# Editing an antibody Fv against an HTH arsR-type domain-containing protein

The target, an HTH arsR-type domain-containing protein: MNQDKAMMFKALSDENRLTILELLIQGETCGCTLIDKLPISQPTMTYHLNYLANAGLITSCKEGIWKKHHVDKAKIDELIDFLTALKTSEGTCRHD

The starting Fv, numbered sequentially along each chain: VH: QVQLQESGPGLVAPSQSLSITCTVSGFSLTDYFVNWVRQPPGKGLEWLGMINPDGNTYYNSALKSRLSISKDNSKSQVFLKMNSLHTDDTARYYCARSMSKGFDYWGQGTTLTVSS VL: DIVLTQSPASLSASVGETVTITCRASGNIRNLLAWYQQKQGKSPQLLVYSASKLADGVPSRFSGSGSGTQYSLKINSLQPEDFGSYYCQHDYSAPYTFGGGTKLEIK

Predicted structure:
């Protein structure tokens, strides 16, 4: 749905959230190690992680005392498919 | 033009409640934290609490039992309520926005005097 | 809660001098430290965030440094408009506590 895609694009439109996604793909899956890599507060990190989770771009699970986060690659594929369709689509100018 | 402006009652009696409104413009309350800070006359700055874009709140632990922060995103307003006022609550009260670059914009503040 | 100890509490200096104000945190704040200037009767204004990054429009004669628990603000070649009060603040974890302040006076 385009509403779901709009939510995902809005989530991607922030420098810190893009950096979080990059770190997660590189294996920095623990919230504790993420805070070491970005110059943002603990409440702000929590806000961004929740934003990404609510948009469907990450999933989170509890492993002992640690909260681990993973990029949902199927959701990334949905965005890639949408952008690919926009690039390869042909439109025509029409009159009623 | 980011702006924040506090408005409040000015003078209240001890034991009454304080309600101060922060009206913002030039940014959305769904994108930024708003913080409350006070400054007693001739003294330093004291952080009171904040509200995040999602409406979650954080409070100064010493004041938590007396504080409530809420907001109305559609009116661009953040509210500070403090109960059971003491004369020690006499201060200038500020709101300030933040996200990841400190408190980059502050209101001019509003003075509260708690006196009989 | 993290306590910030700021020193000195007051400082006198002449135009053209260089001054340094320090801020010690009671725990590691991972460079999440800001500096504010407040002139008499005015709101605080952000100077530095993330320990060393200048806020927009702040003159380059201001600089922040430090790591872990020890931080400083340096003002090179003081100008008349630099006199006022200075506060450090951390934003590592709530509560976002302030230092006690430093009053910088001319002469």

All structures and binding outcomes here are computed predictions, not measurements.

## Light-chain Y92H

In CDR-L3, light-chain Y92 packs against target Q42 and hydrogen-bonds to it, both backbone to backbone and through a side chain. What does histidine do here?

The edit is predicted to be beneficial and is kept. H92 retains only the backbone bond, while light-chain R30 trades its salt bridge with target D36 for bonds to the backbone of I35 and L38. The smaller ring may allow this shift.

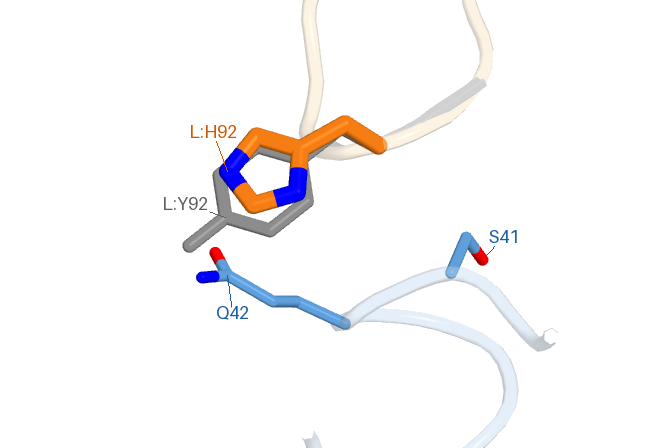
Light-chain Y92H near target S41 and Q42, with the old side chain gray, the new one orange and target residues blue. These views use one predicted model apiece and draw its polar contacts as dashes; the discussion ignores those that don't recur across predictions.

## Light-chain H92F

Light-chain H92 pairs its backbone with that of target Q42. How does phenylalanine compare?

This variant is predicted to bind worse, so histidine stays. F92 adds packing against Q42, but light-chain R30 loses its bonds to the backbone of target L38 and I40. Like tyrosine, phenylalanine may be too large for the arginine to settle there.

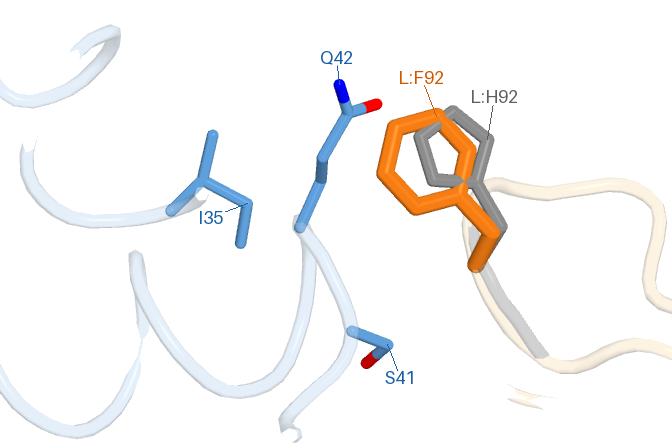
Light-chain H92F near target I35, S41 and Q42.

## Heavy-chain Y58Q

Heavy-chain Y58, in CDR-H2, rests against target P43. What happens with glutamine?

The prediction is deleterious, and tyrosine remains. Q58 only grazes P43, and a new contact between heavy-chain F33 and target Y47 apparently cannot compensate. A flat aromatic face probably suits proline better than a flexible amide does.

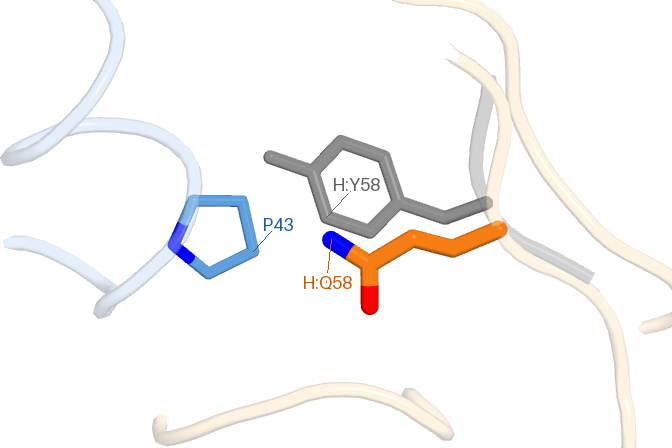
Heavy-chain Y58Q beside target P43.

## Heavy-chain Y58P

What if proline replaces the same heavy-chain tyrosine against target P43?

This edit is predicted to be severely damaging and is dropped. No reliable pose emerges, so its contacts are unknown. Proline removes the aromatic face and may also distort the backbone.

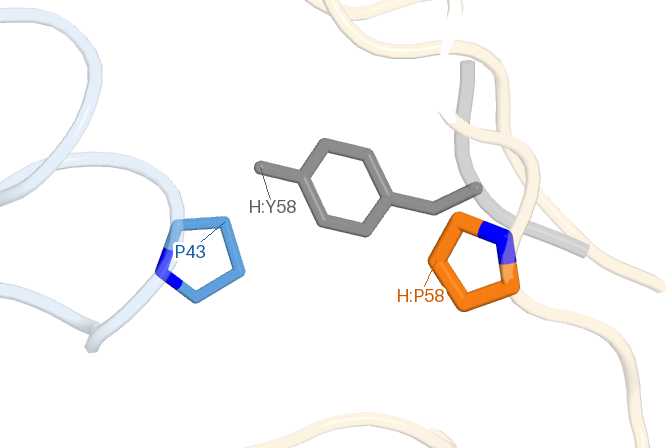
Heavy-chain Y58P beside target P43.

## Light-chain R30I

In CDR-L1, light-chain R30 hydrogen-bonds to the backbone of target I35, L38 and I40 and lies against I35. How does isoleucine fare?

It is predicted to destabilize the complex, so arginine stays. I30 touches target I35 and P39, but its hydrocarbon side chain cannot donate hydrogen bonds, which likely explains the cost.

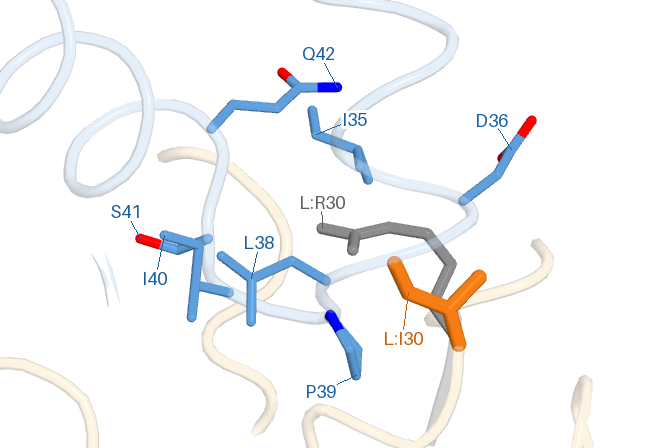
Light-chain R30I near target I35, D36 and L38 through Q42.

## Heavy-chain D54M

Heavy-chain D54, in CDR-H2, scarcely reaches target Y47. What follows from an edit to methionine?

The variant is predicted to bind better and becomes the best design so far. M54 lies against target Y47, N50 and Y51, and heavy-chain F33 also gains contact with Y47. A long nonpolar side chain probably suits this tyrosine-bearing helix face better than a short charged one.

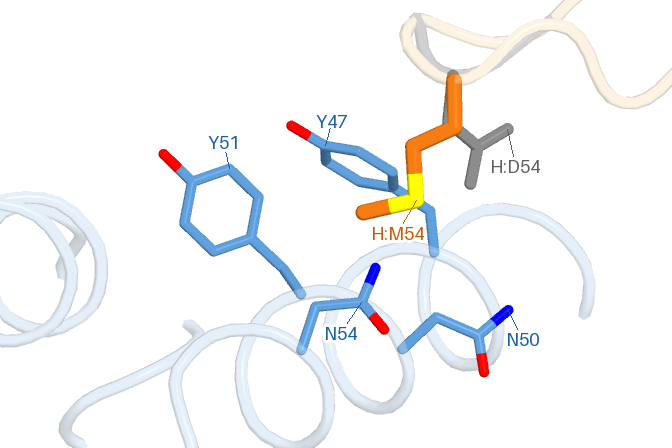
Heavy-chain D54M near target Y47, N50, Y51 and N54.

## Heavy-chain N52R

Heavy-chain N52, also in CDR-H2, makes only glancing contact with target Y47. What does arginine bring?

Binding is predicted to be far worse, and asparagine is retained. The complex cannot be modelled with confidence, though arginine may be too bulky for this site.

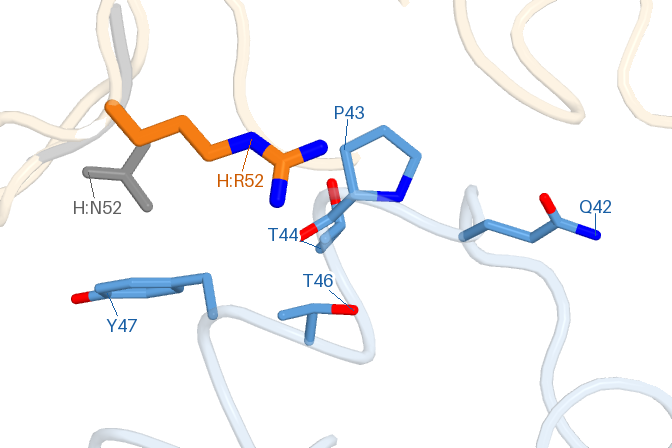
Heavy-chain N52R, laid onto the earlier design's pose, near target Q42, P43, T44, T46 and Y47.

## Light-chain L32Y

Light-chain L32, in CDR-L1, sits against target loop residues P39 and I40. How does the complex respond to tyrosine?

Strong destabilization is predicted, so leucine stays. There is no trustworthy pose to inspect, but a rigid ring could crowd the target loop.

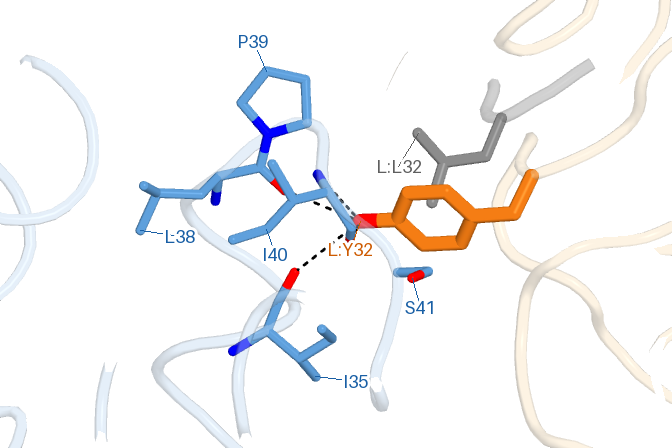
Light-chain L32Y near target I35 and L38 through S41.

## Heavy-chain S100E

In CDR-H3, heavy-chain S100 just brushes target N16 and I40. What is the effect of glutamate?

The edit is predicted to be advantageous and joins light-chain H92 and heavy-chain M54 in the best design so far. E100 hydrogen-bonds to target N16 and H48 and packs against I40. These gains from its longer reach seem to outweigh repulsion from nearby target D14.

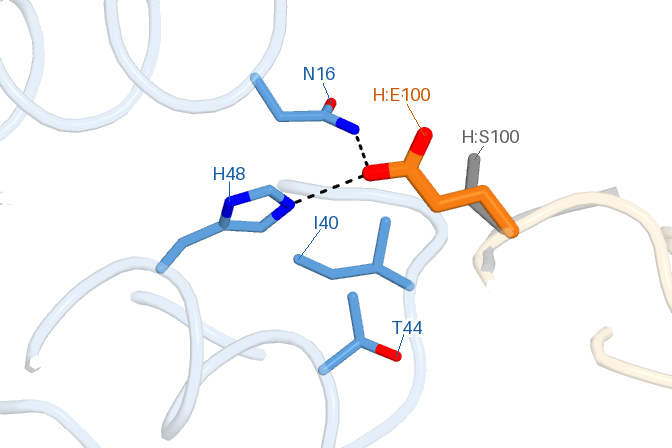
Heavy-chain S100E near target N16, I40, T44 and H48.

## Light-chain L32K

Light-chain L32 still contacts target P39 and I40. How does lysine do in its place?

Lysine is predicted to be deleterious and is not kept. It preserves the packing and bonds to the backbone of target I35, L38 and I40, but light-chain R30 loses those same bonds and returns to target D36. The two positive side chains appear to compete for one site.

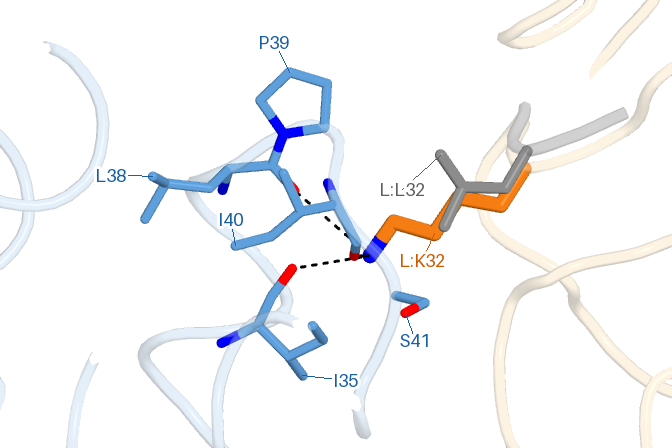
Light-chain L32K near target I35 and L38 through S41.

## Light-chain R30V

With light-chain R30 bonded to the backbone of target I35, L38 and I40, what comes of substituting valine?

The variant is predicted to bind much worse and is set aside. Its pose is uncertain. Valine, like isoleucine, lacks side-chain donors, and being shorter it may offer less packing too.

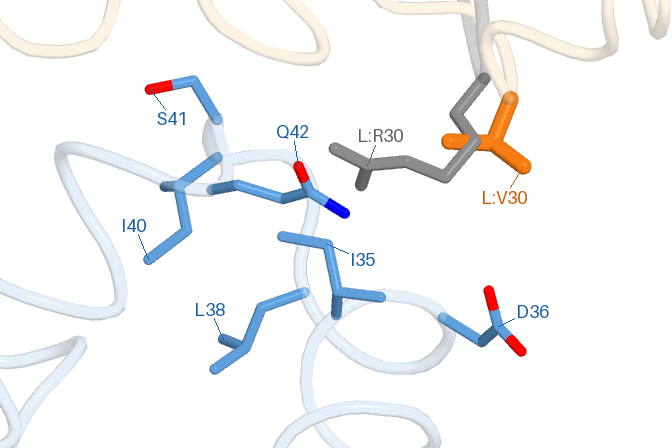
Light-chain R30V near target residues including I35, D36, L38 and I40.

## Heavy-chain M54D

Heavy-chain M54 covers target Y47, N50 and Y51. What does restoring aspartate do, now that heavy-chain E100 is present?

The reversal is predicted to be damaging, so methionine remains. D54 touches Y47 but loses N50 and Y51, supporting the idea that broad coverage of this helix matters.

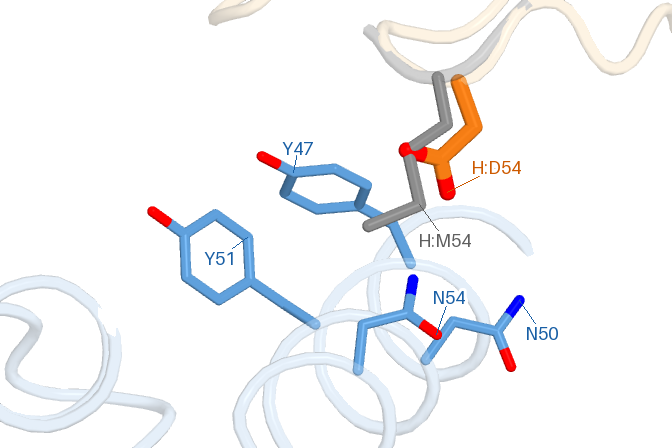
Heavy-chain M54D near target Y47, N50, Y51 and N54.

## Heavy-chain M99W

Heavy-chain M99, in CDR-H3, bonds through its backbone to target T44 and leans on Y47. How does tryptophan compare?

Predicted binding is worse, and methionine stays. W99 contacts target T44, Y47 and H48 but loses the backbone bond. Heavy-chain F33 also parts from target T44, and light-chain L32 from target P39, suggesting that the large ring unsettles the surrounding fit.

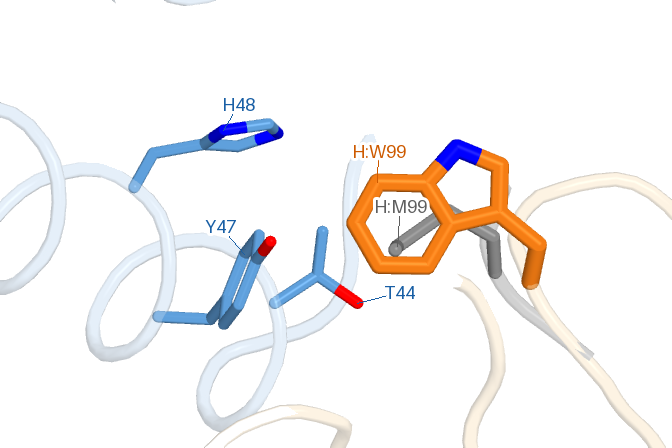
Heavy-chain M99W near target T44, Y47 and H48.

## Light-chain R30H

Light-chain R30 donates hydrogen bonds to the target backbone at I35, L38 and I40. What happens with histidine, another potential donor?

The edit is predicted to be highly deleterious and is discarded. H30 makes only faint contact with target D36. It probably lacks the reach and the spread of donors that arginine provides.

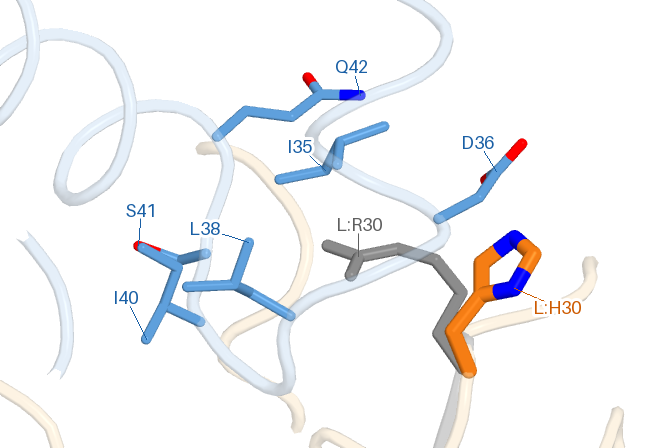
Light-chain R30H near target residues including I35, D36, L38 and I40.

## Light-chain Y96F

In CDR-L3, light-chain Y96 hydrogen-bonds to target S41 and rests on P43. What does removing its hydroxyl do?

Phenylalanine is predicted to be neutral, and the best design so far keeps tyrosine. F96 loses the bond but packs against S41 and P43, so the ring seems to matter more than the hydroxyl.

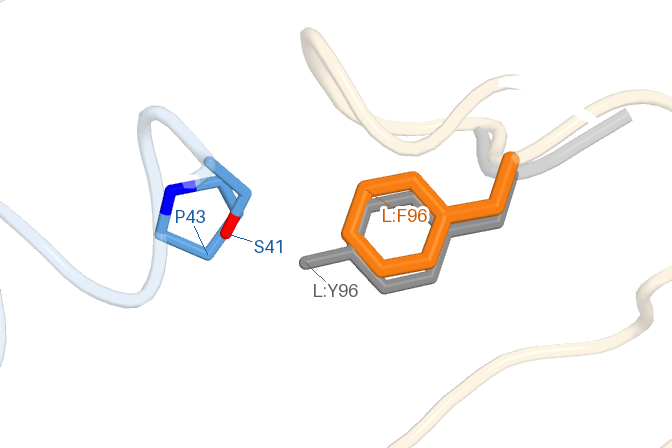
Light-chain Y96F near target S41 and P43.

## Light-chain L32Y with heavy-chain E100

Light-chain L32 touches target P39 and I40, the latter now shared with heavy-chain E100. How does tyrosine fare in this setting?

It is again predicted to be severely damaging, and leucine remains. With no dependable pose, crowding is still only a possible explanation.

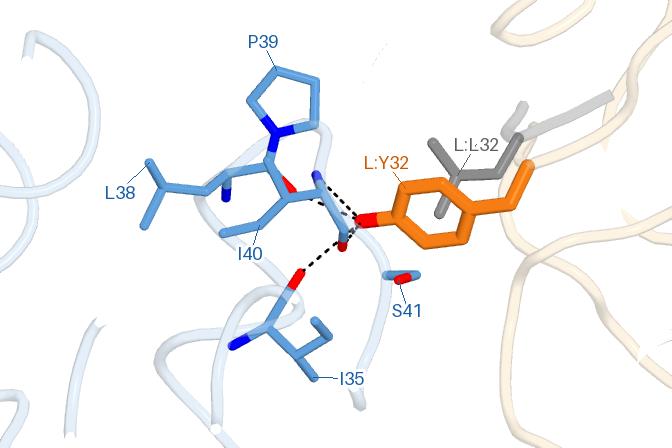
Light-chain L32Y near target I35 and L38 through S41.

## Light-chain Y92H with heavy-chain D54M and S100E

The best design overall carries these three edits. It has a confidently modelled interface and is predicted to bind far better than the starting Fv.

Its sequence: VH: QVQLQESGPGLVAPSQSLSITCTVSGFSLTDYFVNWVRQPPGKGLEWLGMINPMGNTYYNSALKSRLSISKDNSKSQVFLKMNSLHTDDTARYYCARSMEKGFDYWGQGTTLTVSS VL: DIVLTQSPASLSASVGETVTITCRASGNIRNLLAWYQQKQGKSPQLLVYSASKLADGVPSRFSGSGSGTQYSLKINSLQPEDFGSYYCQHDHSAPYTFGGGTKLEIK

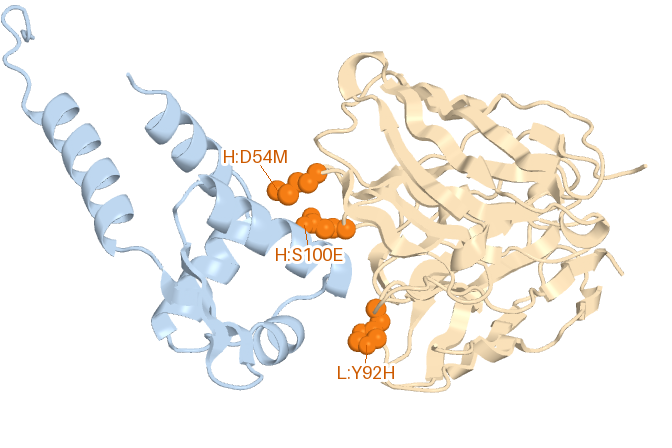
The whole final complex, with the target pale blue, the binder pale orange and side chains that differ from the start as orange spheres.

## What this target wants from a binder

Along target I35 to Q42, the predictions favor arginine at light-chain 30 to bond with the backbone, leucine at light-chain 32 for nonpolar packing, and compact histidine at light-chain 92. Around target P43, they favor aromatic rings at heavy-chain 58 and light-chain 96, where the latter's hydroxyl is optional.

Along target T44 to Y51, they favor flexible, nonpolar methionines at heavy-chain 54 and 99, with glutamate at heavy-chain 100 linking target N16 and H48. Heavy-chain F33, M50 and P53 also line the interface, though no variant tests them.

The predictions argue against shorter side chains at light-chain 30, a competing positive charge at light-chain 32, aspartate at heavy-chain 54, and loss of the aromatic ring at heavy-chain 58. They also disfavor the bulkier residues tried at light-chain 32 and heavy-chain 52 and 99.